# Designing a nanobody against a GyrI-like domain-containing protein

The target is a GyrI-like domain-containing protein from Bacillaceae.

Target sequence: MSYDILTLAAYRAIGLKWEGTFSEIVPNLKNVIQQMEDRADELEHKINSNIQLGLSYHTIENGFVHYAVYEVSEEQEIPDGMMEIKVPERTYV

Starting nanobody, numbered sequentially along the chain: QVQLQESGGGLVQPGGSLRLSCAASGSTDGIFFRGWYRQPPGKQREWVATILNDGGPPYADSVKGRFAISRDNAKNTVYLQMNDLKPEDTAVYYCNAFARGALSWGQGTQVTVSS

In silico complex, binder last:
Amino acid sequence: MSYDILTLAAYRAIGLKWEGTFSEIVPNLKNVIQQMEDRADELEHKINSNIQLGLSYHTIENGFVHYAVYEVSEEQEIPDGMMEIKVPERTYV
Amino acid sequence: QVQLQESGGGLVQPGGSLRLSCAASGSTDGIFFRGWYRQPPGKQREWVATILNDGGPPYADSVKGRFAISRDNAKNTVYLQMNDLKPEDTAVYYCNAFARGALSWGQGTQVTVSS
Repeated sequence: MSYDILTLAAYRAIGLKWEGTFSEIVPNLKNVIQQMEDRADELEHKINSNIQLGLSYHTIENGFVHYAVYEVSEEQEIPDGMMEIKVPERTYV
Repeated sequence: QVQLQESGGGLVQPGGSLRLSCAASGSTDGIFFRGWYRQPPGKQREWVATILNDGGPPYADSVKGRFAISRDNAKNTVYLQMNDLKPEDTAVYYCNAFARGALSWGQGTQVTVSS
């Protein structure tokens, strides 16, 4: 038998935030995801420039928050309208 | 990369009931939510209900108390139990799933409520 105990290191990401209701998903979320892809070259030090991360959180009763971001290796100047997110170390079983 | 397959639509009289099913396959790890939307004739697609991993499922005001969304994780299937159906519930019903920044849709199933 094996089971996975997985600790993922904390990481830093930069990108765009979308917040909205489940009624607003189409088309608004897709537009933000596309906007982040279009603006990806504004970021330096991307760990993998081919991979946009999607971080979603159920913080609104009838909706959610989605971060369309790229993982970066260093602090840097944050482009207009973007934000930095620091995702803490997590352990998975 | 999530594939969704709907079933259970049909013709029903006012006051009747139907249960829709939405089976998911493919890369189902990381699904953040699944839900139901509908598109009435001549109208835009509108939200019906969502099921997440936490809390109770939210519903659109127009269906509260009549519709219930549920899931069977062993079958990777989400259901929409529709009771006390009304003519205004007539629509194509679509299930969806949101995973890894992508929104996947089923092909839709027709529900017609008519005397």

None of these binders has been made or assayed, so every structure and outcome here is a prediction.

## F98L

Binder F98 sits in CDR3. What happens when its aromatic ring gives way to leucine?

Result: The mutant is predicted to bind better. Like the phenylalanine, L98 rests against target L29 and F64, although binder W47 loses target N62 and binder L103 loses target I25. Leucine may fit this hydrophobic spot more comfortably, but the contacts alone do not explain the gain. The F98L mutant becomes the incumbent, the design on which further changes are made.

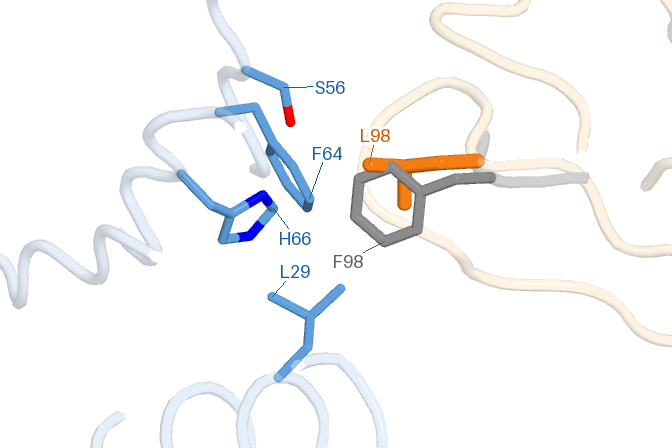
F98L, with the old side chain in gray, the new one in orange, and target L29, S56, F64 and H66 in blue. Throughout, dashed lines are the polar contacts of just the one model drawn; a bond that most other predictions lack is treated as absent in the text.

## F33R

How does arginine fare in place of binder F33, in CDR1?

Result: Computed binding goes down sharply. F33 lies against target F22, I25 and F64, whereas the mutant cannot be placed reliably on the target. All three partners are nonpolar, so they probably offer little compensation for burying a charge.

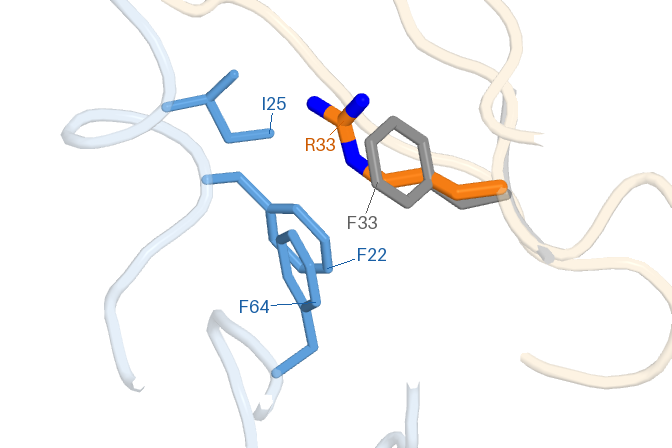
F33R, overlaid on the incumbent's pose beside target F22, I25 and F64.

## T50N

In CDR2, what follows from exchanging binder T50 for asparagine, another small polar residue?

Result: This is a far poorer predicted binder. T50 touches F22 on a target helix, and with asparagine no dependable binding arrangement emerges. Threonine's methyl group may suit that aromatic ring in a way that an amide does not.

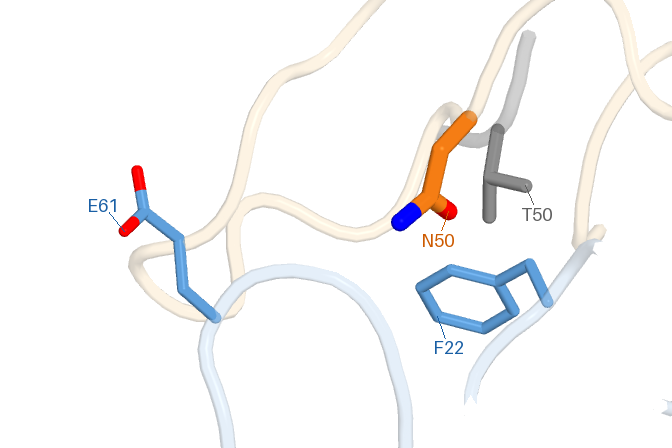
T50N, superimposed on the incumbent's pose with target F22 and E61.

## D54Y

Suppose binder D54, also in CDR2, becomes tyrosine. Which way does the prediction move?

Result: The mutant is predicted to bind more weakly. D54 forms a hydrogen bond with H58 in a target loop, while Y54 only grazes that histidine. The likely cost is the lost hydrogen bond, which the larger ring does not replace with close packing.

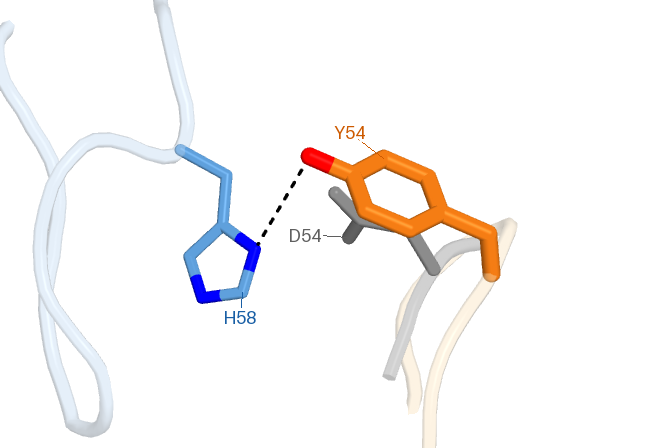
D54Y next to target H58.

## F32I

What if binder F32, in CDR1, stays hydrophobic but becomes isoleucine?

Result: It is predicted to bind far worse. The phenylalanine spans target S56, Y57, H58 and F64, and the mutant's position on the target is uncertain. A short, branched side chain probably cannot cover the surface that the flat ring reaches.

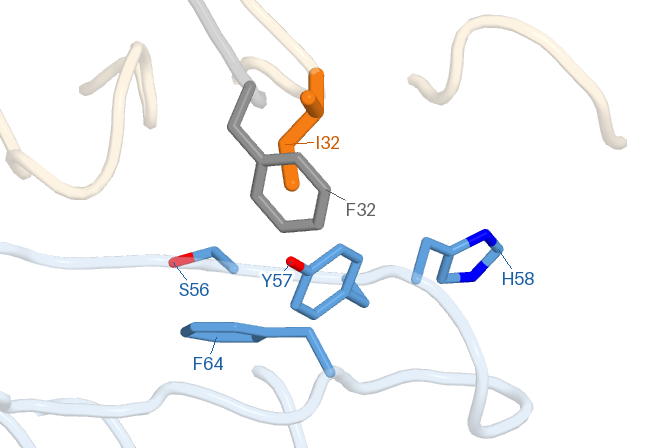
F32I among target S56, Y57, H58 and F64.

## F33I

And what does isoleucine do next door, at binder F33?

Result: Computed binding falls steeply. The incumbent's ring meets target F22, I25 and F64, but the mutant yields no trustworthy model of the complex. Since both arginine and isoleucine fare badly here, charge cannot be the whole explanation, and the ring's size and shape probably matter.

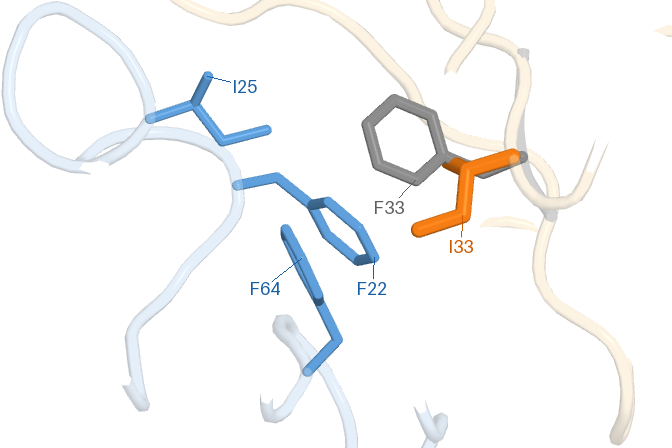
F33I, laid over the incumbent's pose near target F22, I25 and F64.

## L52T

Binder L52 belongs to CDR2. How does the smaller, more polar threonine compare?

Result: The mutant is a poorer predicted binder. Leucine sits against both target F22 and H58, and threonine makes only glancing contact with either. It appears too short to fill the space between them.

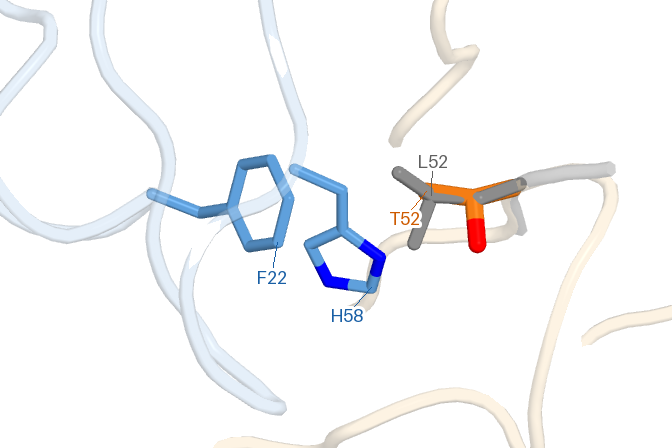
L52T with target F22 and H58.

## G101A

What comes of adding a methyl group to CDR3 by turning binder G101 into alanine?

Result: Computed binding goes up. Glycine lightly brushes target I33, G54 and H66; alanine does the same and also reaches Q52 and L53, just as lightly. The methyl may fill a little space or restrain the loop, though such faint contacts cannot settle the cause. The incumbent is now F98L/G101A.

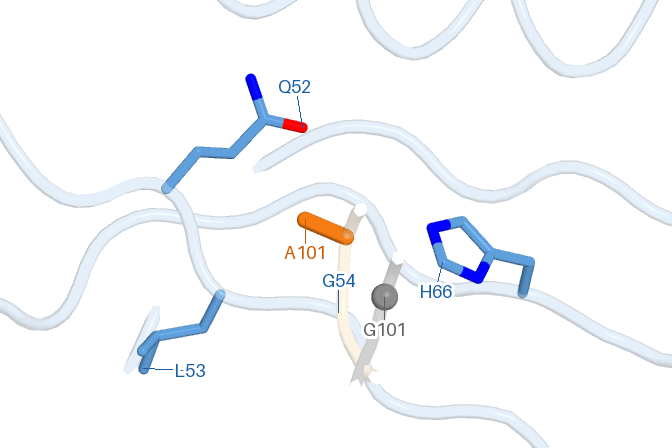
G101A beside target Q52, L53, G54 and H66.

## L52W

Back in CDR2, what does a large aromatic residue, tryptophan, do at binder L52?

Result: This mutant is predicted to bind much more weakly. W52 keeps leucine's partners, target F22 and H58, adds S56, Y57 and F64, and forms a hydrogen bond to H58. Meanwhile binder F32 loses target Y57, H58 and F64 and picks up G54. Tryptophan seems to take over the surface F32 occupied, a reminder that one residue's new contacts can come at a neighbour's expense.

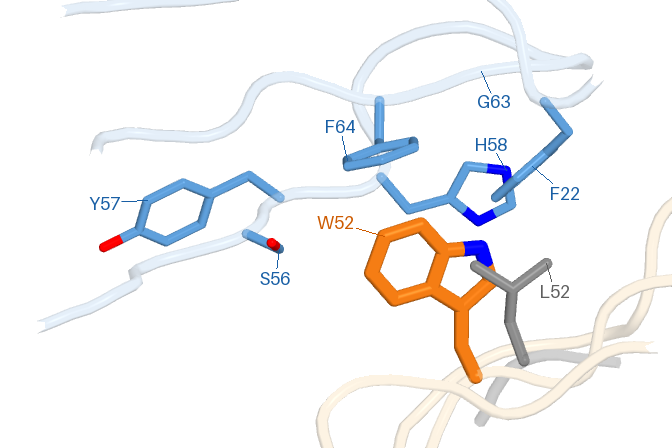
L52W surrounded by target F22, S56, Y57, H58 and F64.

## F32I on F98L/G101A

With alanine now at binder position 101, how does isoleucine do at F32 in CDR1?

Result: Again the mutant is a much poorer predicted binder. The incumbent's ring still covers target S56, Y57, H58 and F64, and the isoleucine version finds no convincing placement. The CDR3 change evidently does not make the ring dispensable.

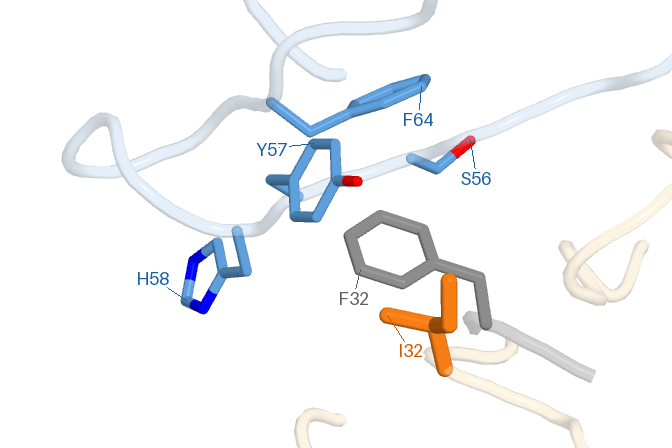
F32I in the F98L/G101A design, with target S56, Y57, H58 and F64.

## R100G

What happens when binder R100, in CDR3, gives up its whole side chain to become glycine?

Result: The mutant is predicted to bind more tightly. Arginine and glycine both merely skim target G54 and H66, so the contacts do not account for the difference. Perhaps it helps to remove a long, charged group with no firm partner, or glycine lets the loop relax. The change is kept, making F98L/R100G/G101A the incumbent.

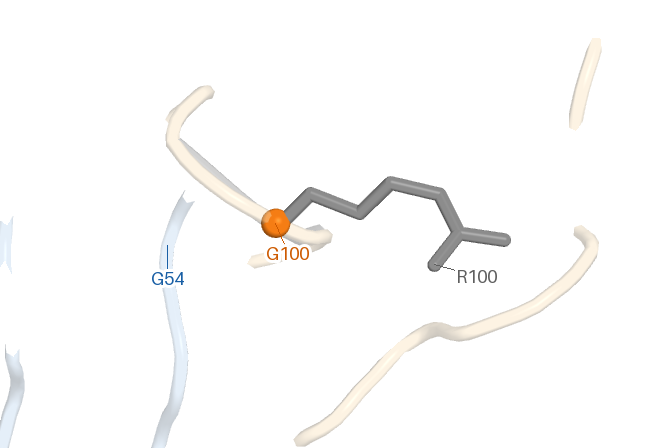
R100G near target G54.

## L52W on F98L/R100G/G101A

Given this version of CDR3, how does tryptophan fare at binder L52 in CDR2?

Result: Computed binding drops a long way. W52 retains target F22 and H58 and adds Y57 and F64, this time without a hydrogen bond. Binder D54 loses its close packing with target H58, as does binder A101 with target Q52. The losses differ from those in the earlier tryptophan mutant, but both suggest that bulk here disturbs the fit elsewhere.

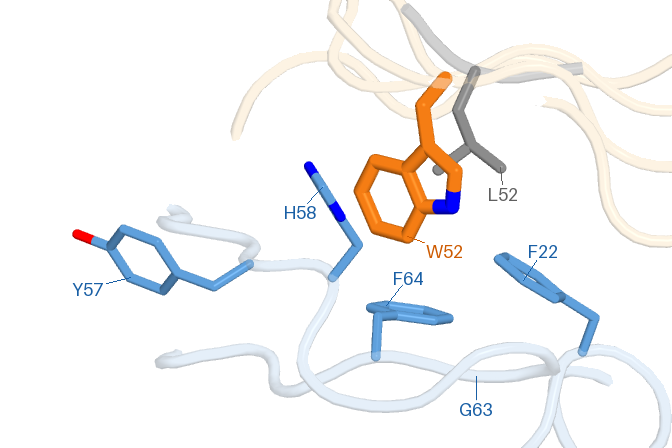
L52W in the F98L/R100G/G101A design, with target F22, Y57, H58 and F64.

## L52K

What about lysine, which is long, flexible and charged, at the same binder position?

Result: It is predicted to bind far worse. Leucine bridges target F22 and H58, whereas the lysine mutant has no well-defined position on the target. Its charge may be unwelcome beside F22. Together with threonine and tryptophan, this points to a site suited to a medium-sized, nonpolar side chain.

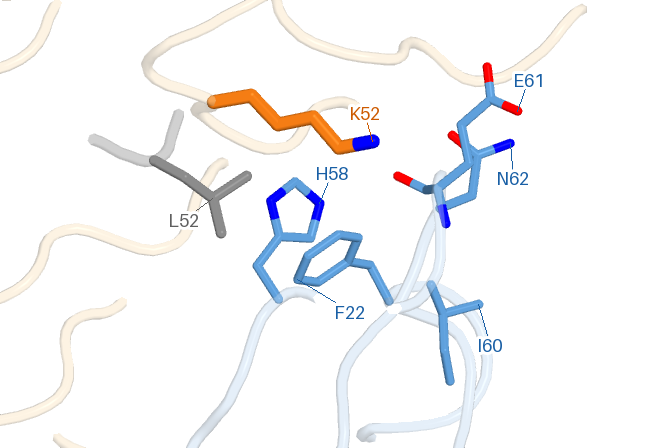
L52K, placed on the incumbent's pose with target F22, H58, I60, E61 and N62.

## G56N

Binder G56 lies further along CDR2. What is the effect of asparagine there?

Result: Computed binding is essentially unchanged. Neither residue makes lasting contact with the target, which probably explains the tolerance, although binder D54 does lose its close packing with target H58. The incumbent keeps its glycine.

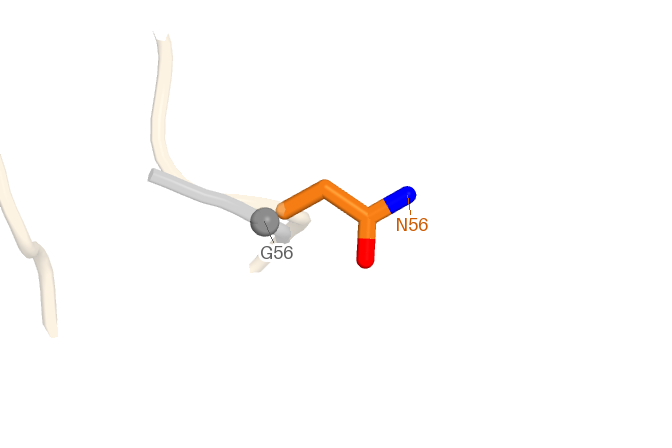
G56N, with no target residue near enough to be drawn.

## F32I on F98L/R100G/G101A

With glycine at binder position 100 as well, what does isoleucine do at F32 in CDR1?

Result: The mutant is predicted to bind far more weakly. This time the complex can be read: I32 keeps target S56 but loses Y57, H58 and F64. Binder D54 also loses both its hydrogen bond and its packing with target H58. The ring may therefore help hold the neighbouring interface together.

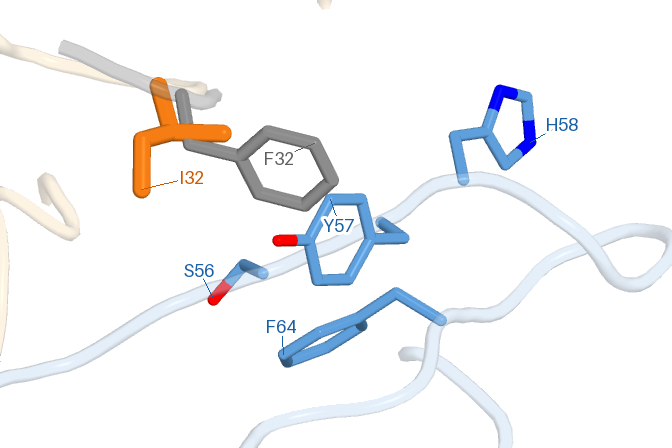
F32I in the F98L/R100G/G101A design, beside target S56, Y57, H58 and F64.

## F32V

How does valine, a carbon shorter than isoleucine, compare with binder F32?

Result: It makes a far poorer predicted binder. Of the ring's partners, target S56, Y57, H58 and F64, valine retains only S56. Close packing also disappears between binder D54 and target H58, and between binder A101 and target Q52. Like isoleucine, valine seems to lack the necessary reach, and the incumbent stands.

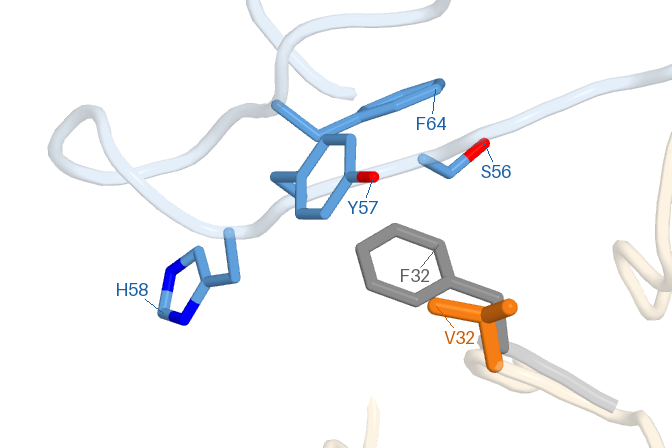
F32V with target S56, Y57, H58 and F64.

## F98L/R100G/G101A and what the target wants

The best design overall is F98L/R100G/G101A. It is predicted to bind far better than the starting nanobody, and its interface is modelled with confidence.

Final sequence: QVQLQESGGGLVQPGGSLRLSCAASGSTDGIFFRGWYRQPPGKQREWVATILNDGGPPYADSVKGRFAISRDNAKNTVYLQMNDLKPEDTAVYYCNALAGAALSWGQGTQVTVSS

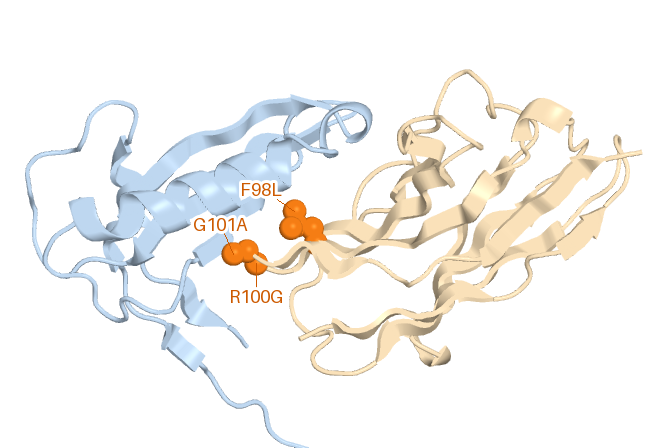
The whole final complex, with the target in pale blue, the binder in pale orange, and the changes F98L/R100G/G101A marked by orange spheres.

The predictions favor a binder that covers the target's hydrophobic surface around F22, I25 and F64 with closely fitting side chains. In CDR1, that means phenylalanine at both 32 and 33. In CDR2, they favor threonine at 50 against target F22, a medium-sized nonpolar leucine at 52 between target F22 and H58, and aspartate at 54 to hydrogen bond with H58. Binder Y37, W47 and P58 also gather around target F22, with Y37 hydrogen bonding to its backbone, and binder W105 meets target V26, though no mutant probes these positions.

In CDR3, the predictions favor modest, uncharged residues: leucine at 98 against target L29 and F64, glycine at 100, and alanine at 101, which rests against target Q52 in the final model.

They disfavor replacing either CDR1 ring with a branched aliphatic side chain, putting positive charge at binder position 33 or 52, placing an amide at 50, or trading the hydrogen bond at 54 for bulk. At 52 they also disfavor both a short polar residue and a large aromatic one, even when the larger side chain touches more of the target.